# Side-chain swaps in a minibinder against QseB

The target is the DNA-binding transcriptional regulator QseB of Enterobacterales.

Target sequence: MRHGQVTLNPGNLVATLAGEPLALKPKEFALLELLLRNKGRVLPRKLIEEKLYNWDDDVSSNAVEVHVHHLRRKLGSEFIRTVHGIGYTLGDA

Starting binder sequence: HHPNYAVVFPEKLEEYGNGYDLIAELRDKNNEEVAVVVATIEDGKIDLKLTTQDPTLDVPEDLQAWILRRFREALEANGVKLTGEYTFEKILLQ

Structure prediction before any mutation:
């Protein structure tokens, strides 16, 4: 899977940026994979939450935003674009 | 002002799905992130949620007040009008 200089292999759980390994926590990896599987789509915030967490998880109200924050720090501020009032999508690489 | 922690803001404001928020990292003396703090502003009231993976992280009133002051300064510097009302909640990140 690829977008811009980012690659992700869901089979071995390895992500790279410009050929260099990325250290991603499990939920960060899951969020990145979800966005890459849905290129060109805006994912609603609650859909992201449902995909990242089980029905029996105690999910904080800001969990998705924390993971977006951490991905933006690791990948660049423009990698994930907010669509106000709807959710998140991949930005231009 | 706080001997053990710093509040670190990004260089520019970023949009998040629940509106225009200010996010910062709470970092320890080793410059390592111990929490993410998210401010949501509604009608000039600041809702602060400190999210951490460490359930033992203690946020006593002096640290809470320090974090709030840093957020107020950043928000006012960006033209946000505030009422002085706020909430603060510590949340465990799953």
């Amino acid at each position: 899977m690829r977008h811009g200089q980012v690659t992700l292999n869901p089979g071995n759980l390895v992500a790279t940026l410009a050929g260099e390994p990325l250290a991603l926590k499990p939920k960060e990896f899951a969020l990145l994979e979800l966005l890459l599987r849905n290129k060109g789509r805006v994912l609603p915030r609650k859909l992201i939450e449902e995909k990242l967490y089980n029905w029996d998880d105690d999910v904080s109200s800001n969990a998705v935003e924390v993971h977006v924050h951490h991905l933006r720090r690791k990948l660049g501020s423009e990698f994930i674009r907010t669509v106000h009032g709807i959710g998140y999508t991949l930005g231009d690489a | 002002h706080h001997p053990n922690y710093a509040v670190v803001f990004p260089e520019k404001l970023e949009e998040y799905g629940n509106g225009y928020d200010l996010i910062a990292e709470l970092r320890d003396k080793n410059n390592e992130e111990v929490a993410v703090v998210v401010a949501t502003i509604e009608d000039g009231k600041i809702d602060l949620k400190l999210t951490t993976q460490d359930p033992t992280l203690d946020v006593p009133e002096d640290l809470q007040a320090w974090i709030l002051r840093r957020f107020r300064e950043a928000l006012e510097a960006n033209g946000v009008k505030l009422t002085g009302e706020y909430t603060f909640e510590k949340i465990l990140l799953q």

All structures and outcomes described here are computed, and none has been measured.

## 1. Tyr16Ile

Tyr16, in a binder loop, rests against the target's Glu65, Val68 and His69. The Tyr16Ile variant is predicted to bind about as tightly as the starting design, which remains the incumbent, the best design so far. Ile16 finds no lasting partner, while nearby loop residues rearrange their contacts, perhaps compensating for the lost ring.

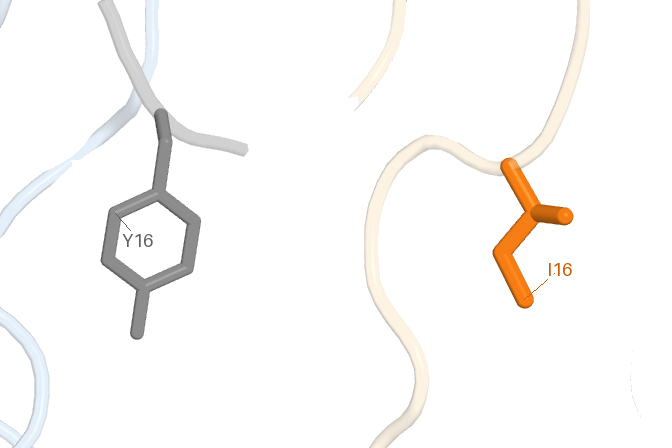
Tyr16Ile, with the old binder overlaid on the new pose; close-ups show old side chains in gray, new ones in orange and target residues, where near enough, in blue. Here and below, any dashes link polar atoms that lie close in one sampled model; the text counts only contacts that most of the models share.

## 2. Ile91Glu

Ile91, on the binder's fifth strand, touches Ser60 in a target loop. With Ile91Glu, predicted binding improves, and the variant becomes the incumbent. Glu91 still touches Ser60 and adds hydrogen bonds to the backbone and side chain of target Ser61. This polar loop probably rewards a carboxylate because it offers hydrogen-bond donors that a hydrocarbon cannot use.

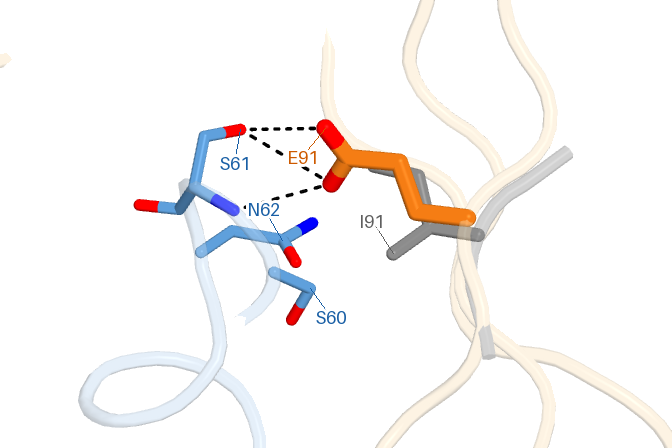
Ile91Glu beside target Ser60, Ser61 and Asn62.

## 3. Val36Arg and Glu91Arg

Val36, on the binder's third strand, lies against Val66 and His69 of a target helix, while Glu91 bonds to target Ser61. For the variant with arginine at both positions, computed affinity falls sharply, and the incumbent stays. No reliable complex emerges. Crowding at the helix and loss of the serine bonds are both plausible causes, but their shares are unknown.

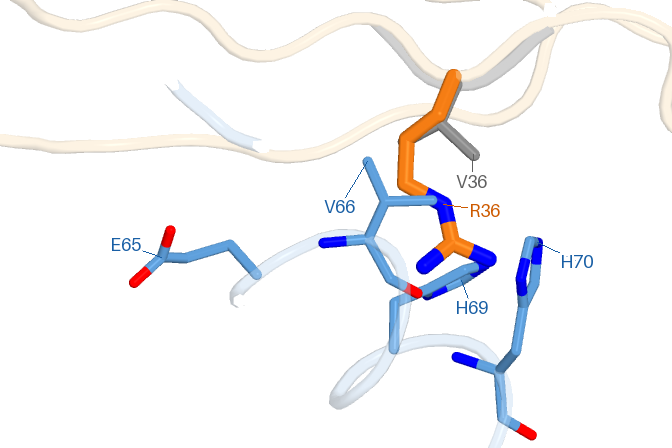
Val36Arg, overlaid on the earlier design's pose, with target Glu65, Val66, His69 and His70.

## 4. Glu15Arg and Gln53Glu

Both swaps lie in binder loops. Glu15 bonds through its backbone to target Arg72 and Thr82, and Gln53 hydrogen-bonds to target Lys25. Predicted affinity after Glu15Arg and Gln53Glu stands above that of the incumbent, so both are carried forward.

Glu53 now forms a salt bridge with Lys25. The backbone of Arg15 bonds to target His84, and binder Tyr16 loses its contacts with the helix. The new charge pair is an attractive explanation, although neither swap is tested alone.

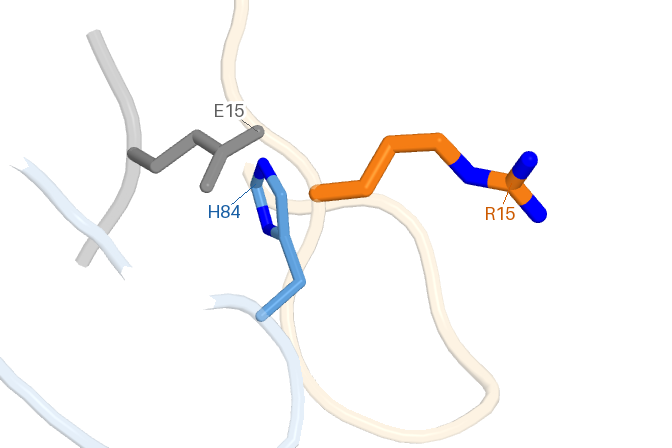
Glu15Arg near target His84, with the old binder overlaid on the new pose.

## 5. Arg15Lys and Gly17Glu

Binder Arg15 makes its backbone bond to target His84, whereas Gly17, in the same loop, has no persistent partner. The variant carrying Arg15Lys and Gly17Glu is expected to bind about as tightly as the incumbent, which is retained. Lys15 loses the bond and Glu17 only grazes His84, suggesting that this contact contributes little.

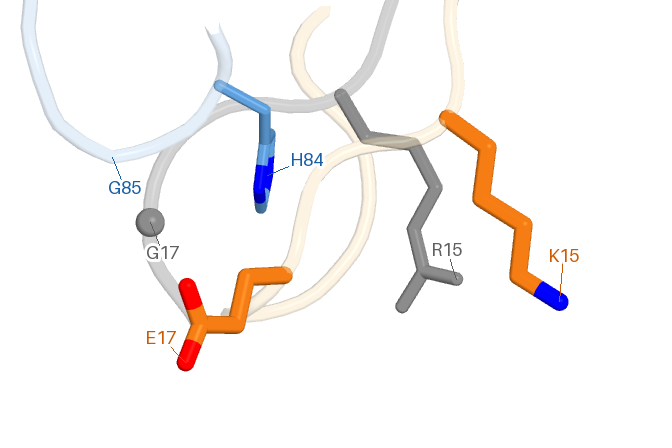
Arg15Lys and Gly17Glu near target His84 and Gly85, with the old binder overlaid on the new pose.

## 6. Val36Leu

Binder Val36 sits against target Val66 and His69. With Val36Leu, modelled binding is compromised, and valine stays. Leucine keeps both partners and also reaches target His70, so the contacts alone do not explain the loss. Valine may fit better because it is smaller and, being β-branched, well suited to a strand.

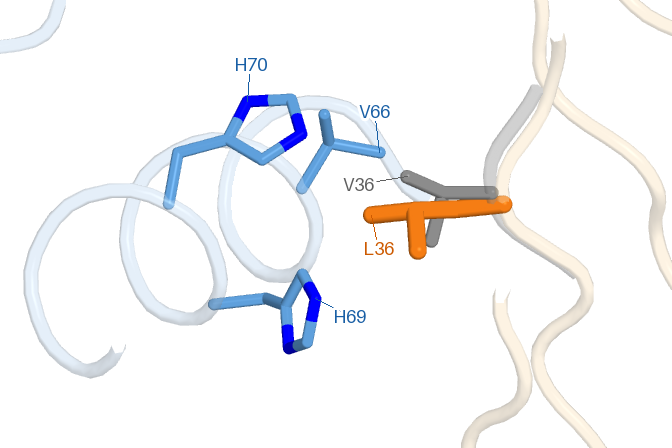
Val36Leu against target Val66, His69 and His70.

## 7. Glu33Asn and Glu91Thr

Glu33, in a binder loop, hydrogen-bonds to target His70 and forms a salt bridge with Arg73; binder Glu91 engages target Ser60 and Ser61. For the variant with Glu33Asn and Glu91Thr, predicted affinity drops steeply, and neither swap is kept. The binder cannot be placed with confidence. Each swap shortens and neutralizes an acid, which may weaken separate polar anchors at once.

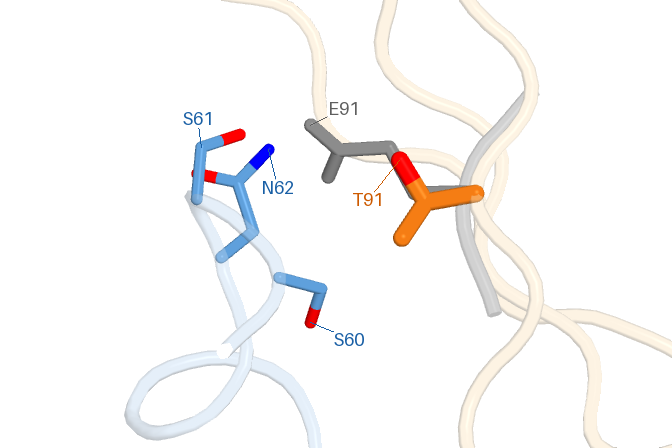
Glu91Thr, overlaid on the earlier design's pose, with target Ser60, Ser61 and Asn62.

## 8. Glu14Asp

Binder loop residue Glu14 forms a salt bridge with target Arg72 and a hydrogen bond with Thr82. Computed affinity after Glu14Asp stands roughly level with that of the incumbent, so glutamate remains. The shorter aspartate holds neither partner. These interactions may be worth little, as is common when water competes for polar groups on a loop.

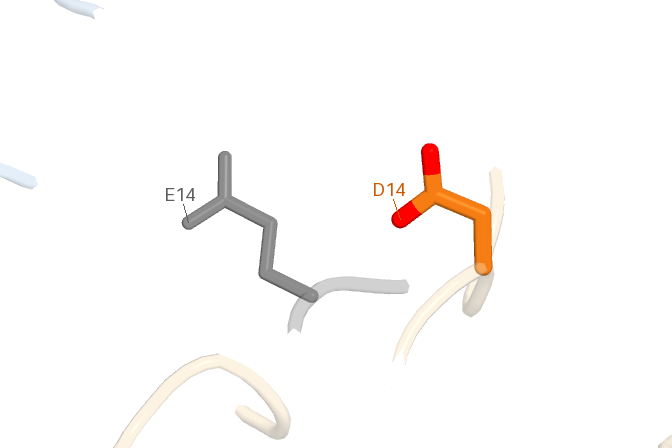
Glu14Asp, with the old binder overlaid on the new pose and no target residue near enough to draw.

## 9. Arg15Lys and Glu91Ile

Binder Arg15 bonds through its backbone to target His84, and Glu91 bonds to target Ser61. Together, Arg15Lys and Glu91Ile give a variant predicted to bind less tightly than the incumbent, and it is set aside. Lys15 merely brushes His84, while Ile91 touches target Ser60 without bonding to Ser61. Position 91 is the likelier cause, since variant 2 isolates the opposite swap.

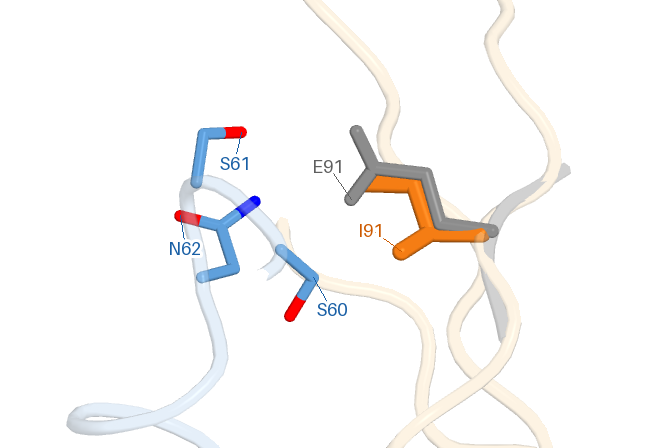
Glu91Ile beside target Ser60, Ser61 and Asn62.

## 10. Pro10Asp and Asp21Met

Neither Pro10, in a binder loop, nor Asp21, on the second strand, has a stable contact with the target. With Pro10Asp and Asp21Met, predicted binding improves greatly, and this variant becomes the incumbent.

Met21 lies against target Glu65, and Asp10 lightly touches target His69. Binder Val36 and Glu53 also gain packing against target His70 and Lys25, respectively. Methionine may fill a gap while removing a negative charge near Glu65, but the gain can be assigned only to the pair.

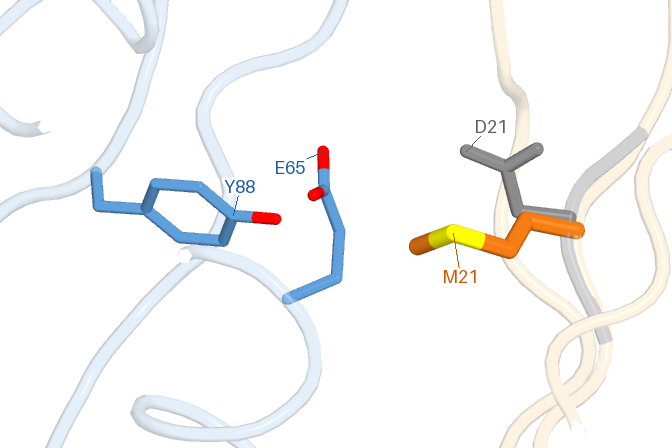
Asp21Met with target Glu65 and Tyr88.

## 11. Glu33Lys

Binder Glu33 rests on target His70, hydrogen-bonds to it and pairs with Arg73. For the Glu33Lys variant, computed affinity falls far below that of the incumbent, which stays. Lysine still bonds to His70, but the packing and salt bridge disappear, as does the bridge from binder Lys12 to target Glu78. Reversing the charge probably turns attraction to Arg73 into repulsion.

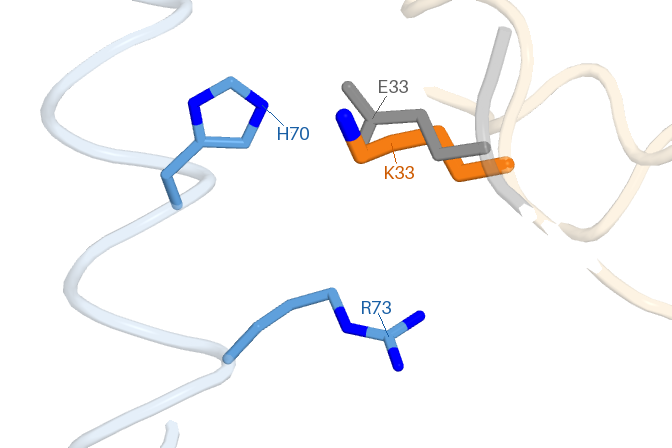
Glu33Lys with target His70 and Arg73.

## 12. Glu33Ile

Here the same glutamate, partner to target His70 and Arg73, gives way to a hydrophobic residue. Predicted affinity after Glu33Ile stands below that of the incumbent, and Glu33 is kept. Isoleucine touches both residues but forms no polar bond with either. The loss is milder than with lysine, consistent with forfeiting an attraction without adding a repulsion.

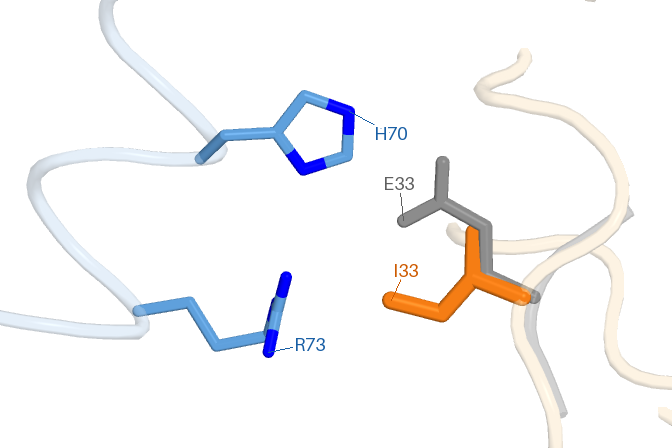
Glu33Ile with target His70 and Arg73.

## 13. Lys12Pro

Lys12, in a binder loop, bonds to the backbone of target Ser77 and pairs with Glu78. Taken alone, Lys12Pro is expected to leave binding about as tight as in the incumbent, which remains. Proline loses both interactions, but neighbouring Glu11 picks up target His69 and Arg72. The loop seems able to trade one set of contacts for another.

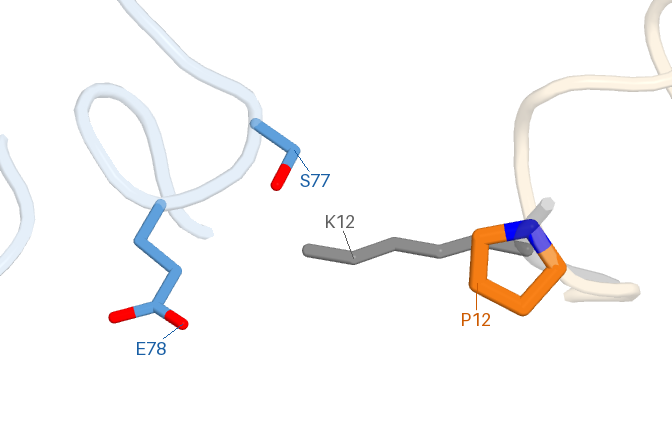
Lys12Pro near target Ser77 and Glu78.

## 14. Lys12Gly and Glu25Asp

Binder Lys12 engages target Ser77 and Glu78, while Glu25, on the binder's second strand, lies against target His69 and Arg73 and bonds to both. With Lys12Gly and Glu25Asp, modelled binding is essentially untouched, and the incumbent stays. Gly12 loses contact, and binder Glu11 again reaches the target. Asp25 gives up packing but preserves the His69 hydrogen bond and Arg73 salt bridge, which may be what matters there.

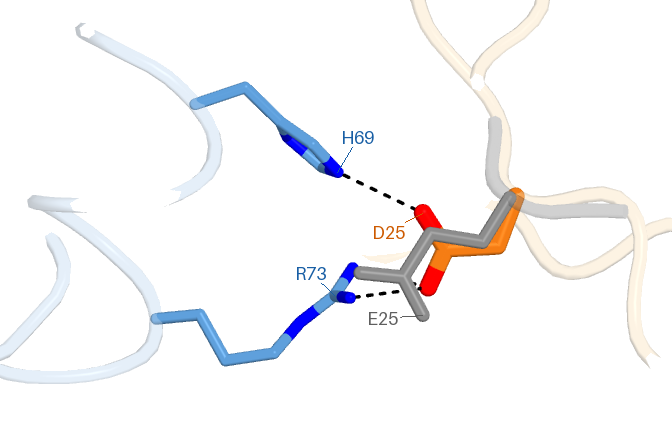
Glu25Asp with target His69 and Arg73.

## 15. Asp10Thr and Val38Glu

Binder Asp10 grazes target His69, and Val38, on the third strand, touches target Asn62. For the variant with Asp10Thr and Val38Glu, predicted affinity falls, so neither swap is adopted. Thr10 remains marginal to the interface. Glu38 still touches Asn62 but brings its charge close to target Glu65. Repulsion is a likely cause, though an effect of Asp10Thr cannot be excluded.

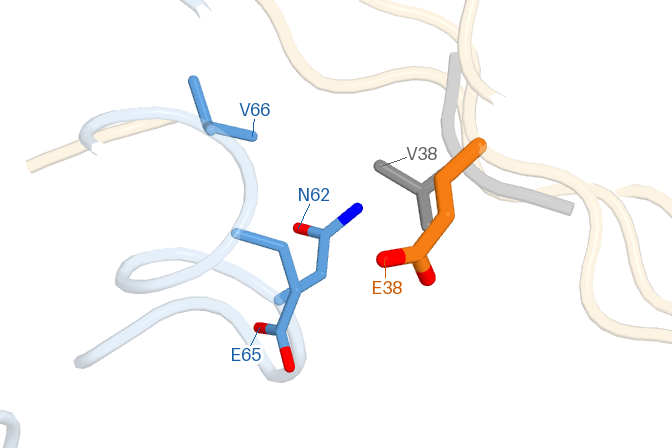
Val38Glu with target Asn62, Glu65 and Val66.

## 16. Glu33Asp and Gln94Ile

Binder Glu33 engages target His70 and Arg73, while the C-terminal Gln94 bonds through its backbone to target Tyr53 and also bonds to the backbone of target Asp58. Computed affinity after Glu33Asp and Gln94Ile stands below that of the incumbent, which is retained.

Asp33 keeps the His70 bond but loses Arg73, apparently for lack of reach. Ile94 loses the Asp58 bond, keeps the Tyr53 bond and lies against target Tyr53, Asp57 and Asp58. The missing salt bridge fits the other results at position 33, but either swap could contribute.

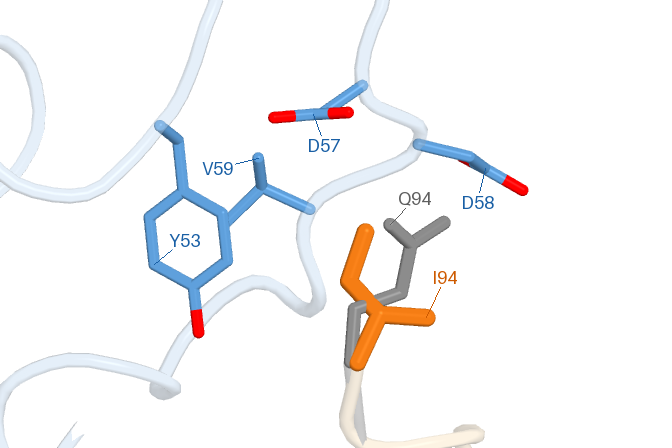
Gln94Ile with target Tyr53, Asp57, Asp58 and Val59.

## What the predictions favor

The best design overall is variant 10, predicted to bind far better than the start, with a confidently modelled interface. It carries Pro10Asp, Glu15Arg, Asp21Met, Gln53Glu and Ile91Glu.

Final binder sequence: HHPNYAVVFDEKLERYGNGYMLIAELRDKNNEEVAVVVATIEDGKIDLKLTTEDPTLDVPEDLQAWILRRFREALEANGVKLTGEYTFEKELLQ

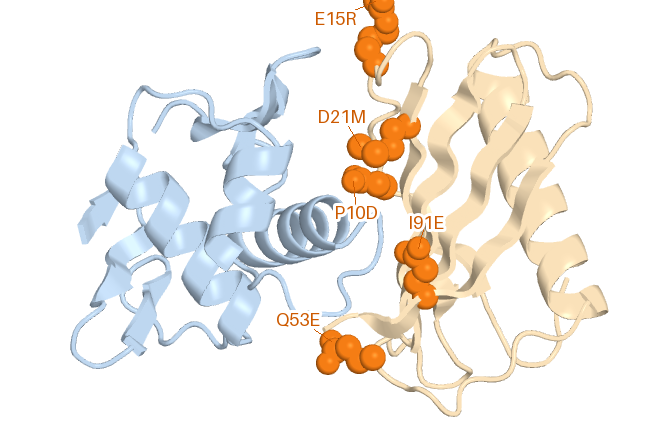
The final complex, with the target in pale blue, the binder in pale orange and side chains that differ from the start as orange spheres.

The predictions most clearly favor glutamate at binder position 33, reaching target His70 and Arg73, and at position 91, accepting hydrogen bonds from target Ser61. Against the target helix they prefer compact valine at position 36. Binder Ile23, Thr51 and Leu93 also line this helix, although none is varied.

Paired swaps give more tentative support for methionine at binder position 21 beside target Glu65, an uncharged residue at 38, and glutamate at 53 opposite target Lys25. Either acid appears to serve at binder position 25, and loop positions 12 and 14 to 17 tolerate several substitutions.

The changes to avoid, on these predictions, are extra bulk at position 36, loss of the carboxylate at 91, probably an acid close to target Glu65, and any swap at 33 that gives up the salt bridge to target Arg73, above all one that puts a positive charge there.